Scientist: The target is a cold-shock protein from Rubrobacteraceae. What is the site like?

Colleague: It is a patch of exposed aromatic side chains on beta strands, bordered by loops carrying charged and polar residues.

Scientist: The target sequence is: MADEPAAAEPEAGPEPGRERGRVKWFDAEKGYGFLVRPTGEDLFVHHSEVEGEASDLGPGGEVEYVVGRNDRGPNARSVRLMQ

The starting binder, a nanobody, is: EVQLVESGGGLVQPGGSLRLSCAASGFTFSDHIMSWVRQAPGKGLEWIGEIFPAGDTYYNPSLKSLVTISRDNSKNTLYLQMNSLRAEDTATYYCTAEEFTPEPPEYTMKYWGQGTTVTVSS

In silico complex, binder last:
């Protein structure tokens, strides 16, 4: 017996193992920038981890990524700009 | 006062190797992104690569097979190892330093060294 609600579709969430956040800033000449995680935490992103055109990462843009780590803390991997 | 002093340049034969150093002072070296940039005679600036405080390195794809960037935070020194040098690698090589911060770049300072000259000649 299906006990699932007939309510509205759940909002689209990120793929498993991925997180969604927003671009804080990205500088195409420097090749890096920062994202803002759902927690409000700043998250480093390098252009080499950006799928597609890194110059398209504008402030406030929604992105999806994997959180990785290094000796200085978390960083963004496999970053995609959402539409 | 911030200082970046490159050294290790000179004359080298094609196919040779050379290690450049950049000695840093006047700022907290371990908190800065360090990079190498070069300028061949009559050409514009060419980014070689950079190394972040955590040690992550990123390279110009066209140079990746020829260069290695490393840092020694205990000596406040940045290095550029170059191998299989060619005449086209003749250039003045500069190091740069920039604060690694979540703040947008208009709020940070970027420092440049004076450069060291590498000549690759047969």
């Amino acid at each position: 017996m299906a006990d699932e609600p007939a309510a509205a579709e759940p909002e689209a969430g990120p793929e498993p193992g991925r997180e969604r956040g927003r671009v804080k800033w990205f500088d195409a000449e420097k090749g890096y920038g920062f994202l803002v995680r759902p927690t409000g935490e700043d998250l480093f992103v390098h252009h080499s981890e950006v799928e597609g055109e890194a110059s398209d990462l504008g402030p406030g843009g929604e992105v999806e990524y994997v959180v990785g780590r290094n000796d200085r803390g978390p960083n963004a991997r496999s970053v995609r700009l959402m539409q | 006062e911030v200082q970046l002093v490159e050294s290790g340049g000179g004359l080298v034969q094609p196919g040779g190797s050379l290690r450049l150093s950049c000695a840093a002072s006047g700022f907290t070296f371990s908190d800065h992104i360090m990079s190498w940039v070069r300028q061949a005679p009559g050409k514009g600036l060419e980014w070689i690569g950079e190394i972040f405080p955590a040690g992550d390195t990123y390279y110009n794809p066209s140079l990746k097979s020829l260069v290695t960037i490393s840092r020694d935070n205990s000596k406040n020194t940045l290095y550029l190892q170059m191998n299989s040098l060619r005449a086209e690698d003749t250039a003045t090589y500069y190091c740069t330093a920039e604060e690694f911060t979540p703040e947008p770049p208009e709020y940070t300072m970027k420092y440049w060294g004076q450069g060291t000259t590498v000549t690759v000649s047969s």

Colleague: Numbering runs sequentially along each chain, with no antibody scheme. None of these binders has been made or assayed; all structures and outcomes are computed.

Scientist: What does P105Y, in the binder's CDR3, do to the strength of the complex?

Colleague: It is predicted to weaken it. P105 rests against the target's W25, D27 and K30, whereas the tyrosine candidate has no reliable pose. The compact proline ring may fit where a larger one cannot, or it may shape the loop. The starting design remains our reference, the best so far.

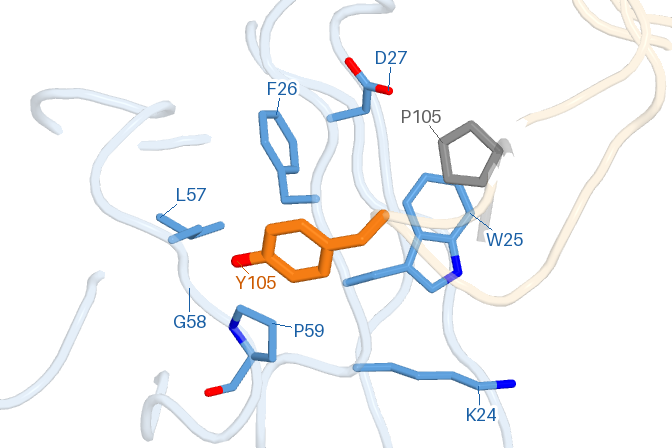
P105Y overlaid on the earlier pose, with the old side chain gray, the new one orange, and target residues including W25 and D27 blue. Throughout, dashed lines are the polar contacts of just the one model drawn; a bond that most other predictions lack is treated as absent in the text.

Scientist: Does the P102E candidate, also in CDR3, bind less or more avidly than the reference?

Colleague: More avidly, by prediction. Proline makes backbone hydrogen bonds to target K24 and W25 and touches F34 and D42. Glutamate keeps only the W25 bond and F34 contact, but elsewhere binder Y58 meets target F44, the T101 backbone bonds to Y32, and T108 bonds to K30. Releasing proline's constraint may let the loop settle better. P102E is carried forward.

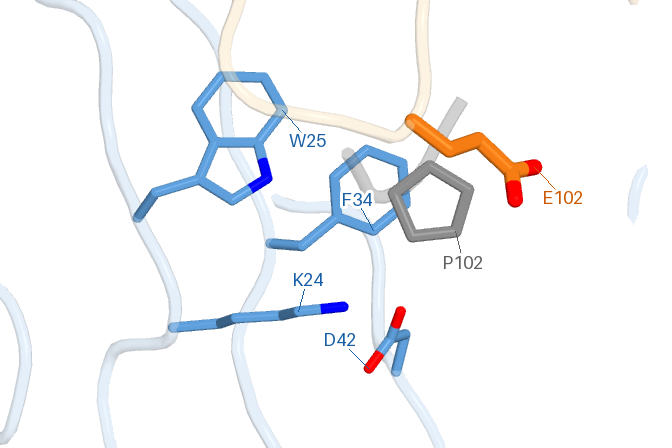
P102E with target K24, W25, F34 and D42.

Scientist: Say we put A54G into CDR2. Gain, loss, or no real change in binding?

Colleague: No real change is expected. Alanine's packing against target R72 gives way to a hydrogen bond between the glycine and target D71 backbones. Binder D31 and P53 pick up R72, and D56 bonds to target N75. These exchanges seem to cancel, and the reference keeps alanine.

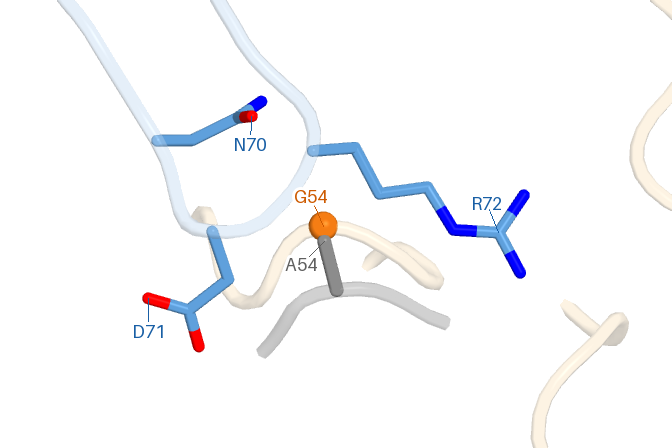
A54G with target N70, D71 and R72.

Scientist: Does D56S, in the same loop, improve recognition of the target?

Colleague: No, predicted recognition worsens greatly. D56 lies against target N70 and hydrogen-bonds to it; with serine, the binder cannot be placed confidently. Serine is shorter and uncharged, so it may lack the reach or charge suited to a target loop that also carries R72.

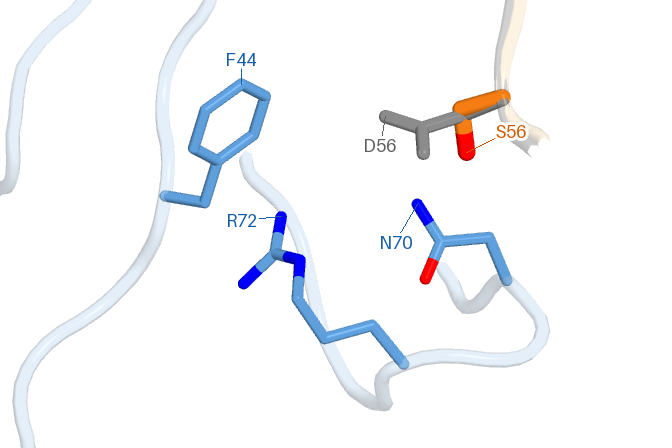
D56S overlaid on the earlier pose, with target F44, N70 and R72.

Scientist: How does I33V, in CDR1, affect the strength of the complex?

Colleague: It strengthens the modelled complex. Isoleucine packs against target Y32, which valine, a carbon smaller, only grazes. Binder T101 gains contact with target K30, while F100 loses contact with F34. These contacts don't clearly explain the gain, though less bulk might ease the fit. I33V joins P102E in the reference.

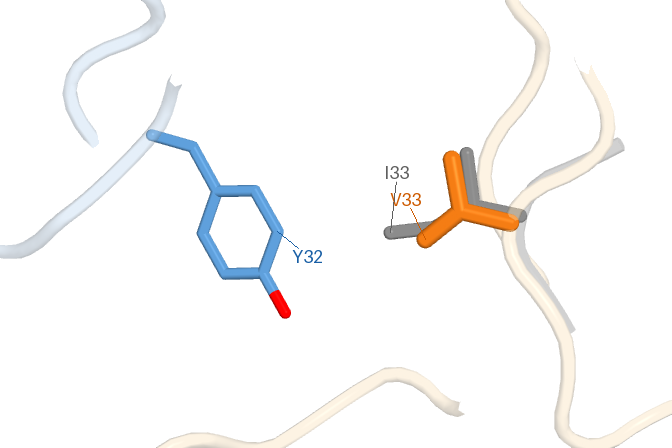
I33V with target Y32.

Scientist: With F100G in CDR3, does the nanobody bind less or more avidly?

Colleague: Far less avidly, the prediction says. F100 sits against target Y32 and R72, and an aromatic ring suits both another ring and arginine's flat, charged end. Glycine removes that surface and loosens the backbone, either of which could explain why no dependable pose emerges.

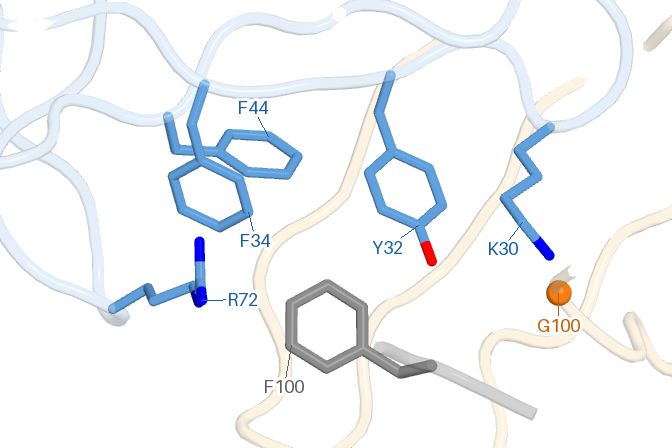
F100G overlaid on the earlier pose, with target Y32, F34, F44 and R72.

Scientist: Suppose we introduce Y58V in CDR2. Gain, loss, or no real change?

Colleague: A large computed loss. Y58 packs against target F44 and H46 and hydrogen-bonds to N70, while the valine candidate's placement is uncertain. Valine has neither ring nor hydroxyl, so it probably cannot span the aromatic patch and its polar edge.

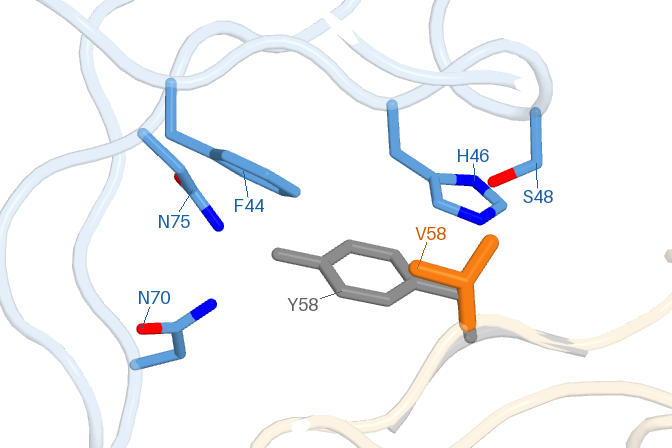
Y58V overlaid on the earlier pose, with target F44, H46 and N70.

Scientist: Does E103V, in CDR3, confer better recognition?

Colleague: No; predicted recognition is essentially unaffected. Either residue merely brushes target W25, so a hydrophobic side chain probably finds little to bury. Binder Y58 loses its hydrogen bond to target N70 at no evident cost, suggesting that its ring matters more than that bond. The reference keeps E103.

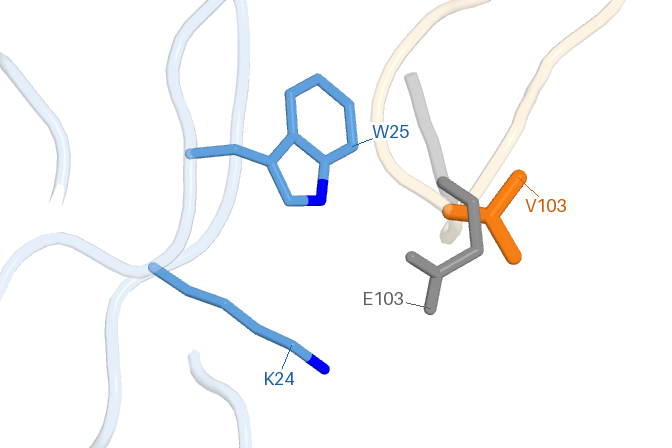
E103V with target K24 and W25.

Scientist: What does E98D, also in CDR3, do to the complex?

Colleague: It is predicted to strengthen it. Both acids form a salt bridge with target K30, but aspartate is one methylene shorter. The backbone of binder E99 gains a hydrogen bond to K30, while binder T108 loses its own. The shorter acid may hold the lysine better against the loop's backbone. E98D enters the reference.

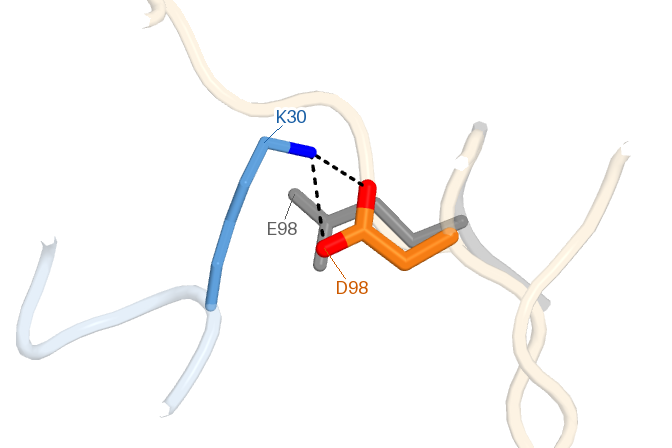
E98D with target K30.

Scientist: Is the P104Q candidate a less or more avid binder than that reference?

Colleague: Much less avid, as modelled. This CDR3 proline lies against target W25, and the glutamine candidate finds no convincing pose. Proline rings pack well on tryptophan and also stiffen a loop; flexible, polar glutamine may give up both benefits.

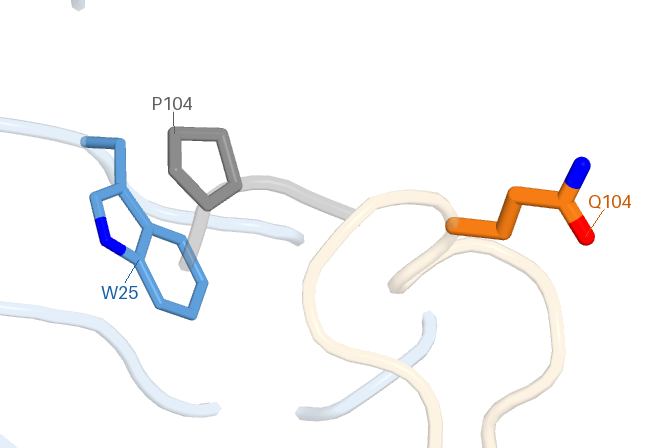
P104Q overlaid on the earlier pose, with target W25.

Scientist: Say we engineer E99H into CDR3. Does binding gain, lose, or stay level?

Colleague: It is expected to stay about level. The hydrogen bond to target K30 comes from the backbone, so histidine makes it too. Target R72 meanwhile trades its salt bridge with binder D56 for one with binder E102. The substitution is not carried forward.

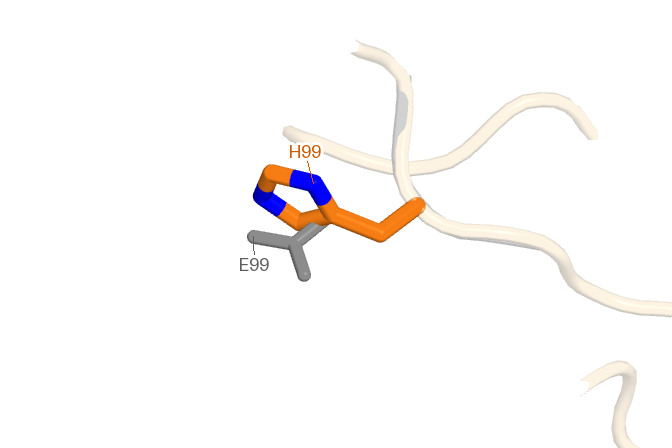
E99H, with no target residue close enough to be drawn.

Scientist: Does E102G, in that same loop, improve recognition?

Colleague: No, computed recognition falls sharply. E102 bonds through its backbone to target W25 and packs against F34, whereas glycine hardly reaches either. A backbone bond can still depend on the side chain, which here plausibly helps hold the loop in position.

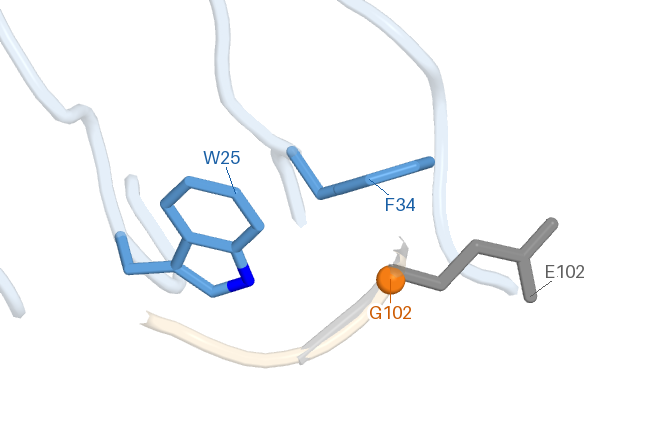
E102G with target W25 and F34.

Scientist: What happens to the strength of the complex with F52I, in CDR2?

Colleague: Its predicted strength drops steeply. F52 nestles among target Y32, F44, H46 and R72, and isoleucine retains only F44. Binder D56 also loses its salt bridge to R72, while gaining a hydrogen bond to target N75. A branched aliphatic side chain apparently cannot cover what the broad ring does.

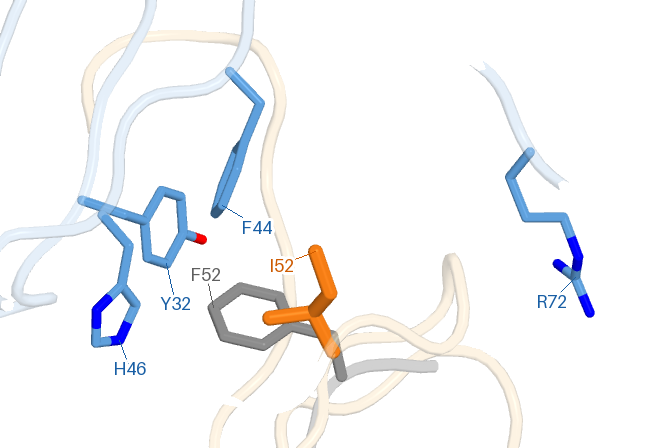
F52I with target Y32, F44, H46 and R72.

Scientist: Back in CDR3, does the E102S candidate bind less or more avidly?

Colleague: Far less avidly, according to the prediction. Serine keeps both the backbone bond to target W25 and the F34 contact, so the local contacts don't explain it. Elsewhere, binder Y58 and T101 lose their packing on target F44 and K30, respectively. Since proline, glycine and serine all fare worse, glutamate's length or charge may support the wider arrangement; removing proline alone seems insufficient.

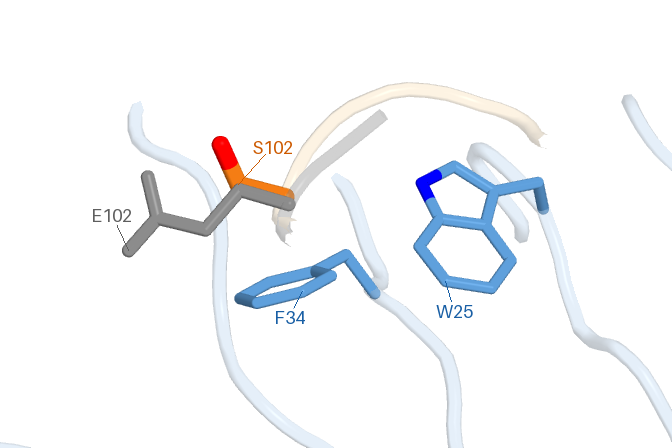
E102S with target W25 and F34.

Scientist: Suppose CDR3 carries F100N. Gain, loss, or no real change?

Colleague: A large predicted loss. In the current reference, F100 contacts target Y32, F44 and R72; with asparagine there is no trustworthy pose. A small polar side chain fails much as glycine does, which points to the missing ring more than to backbone looseness.

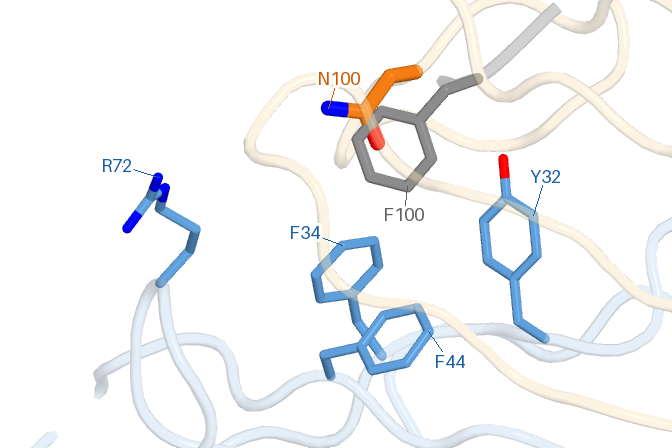
F100N overlaid on the earlier pose, with target Y32, F34, F44 and R72.

Scientist: Does F52L, in CDR2, give improved recognition of the target?

Colleague: No, modelled recognition worsens, though less severely than with isoleucine. Leucine likewise keeps target F44 but loses Y32, H46 and R72. Binder D56 gives up its R72 salt bridge and bonds to the backbone of target D71, bringing like charges close. Both substitutions suggest that hydrophobicity alone cannot replace this ring.

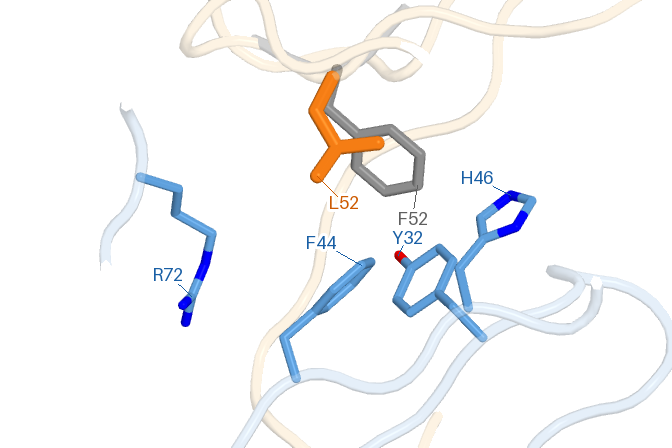
F52L with target Y32, F44, H46 and R72.

Scientist: Which design comes out best overall?

Colleague: The one carrying I33V/E98D/P102E. It is predicted to bind far better than the starting nanobody, with a confidently modelled interface. Its sequence is: EVQLVESGGGLVQPGGSLRLSCAASGFTFSDHVMSWVRQAPGKGLEWIGEIFPAGDTYYNPSLKSLVTISRDNSKNTLYLQMNSLRAEDTATYYCTADEFTEEPPEYTMKYWGQGTTVTVSS

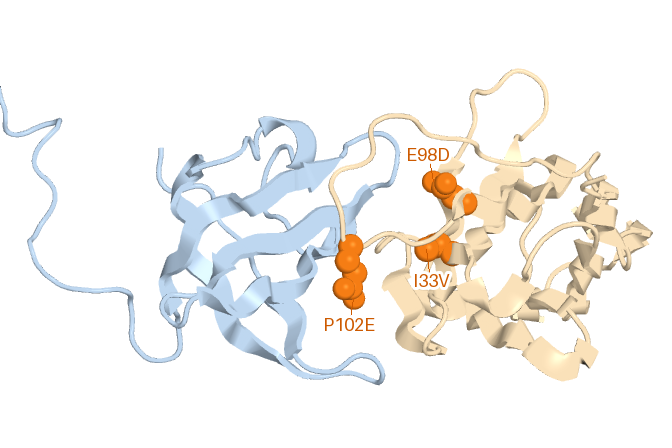
The whole final complex, with the target pale blue, the binder pale orange, and the I33V/E98D/P102E side chains as orange spheres.

Scientist: So what does this target want from a binder?

Colleague: The predictions favor aromatic rings against its aromatic face. Binder F52, Y58 and F100 together cover target Y32, F44, H46 and R72, with binder W47 and E50 also meeting H46. Against target W25, they favor the binder's prolines at 104 and 105.

Around that core, they favor short acids facing the basic residues: binder D98 for target K30, and binder D56 for target R72 and neighboring N70. The CDR3 backbone at 99, 101 and 102 bonds to target K30, Y32 and W25, respectively. Glutamate is the best of the residues compared at 102, and valine is preferred to isoleucine at 33. The substitutions at 54, 99 and 103 make little difference.

The predictions argue against swapping the binder's central rings for aliphatic or small residues, putting glutamine at 104 or tyrosine at 105, and trimming the acids at 56 or 102 to small neutral residues.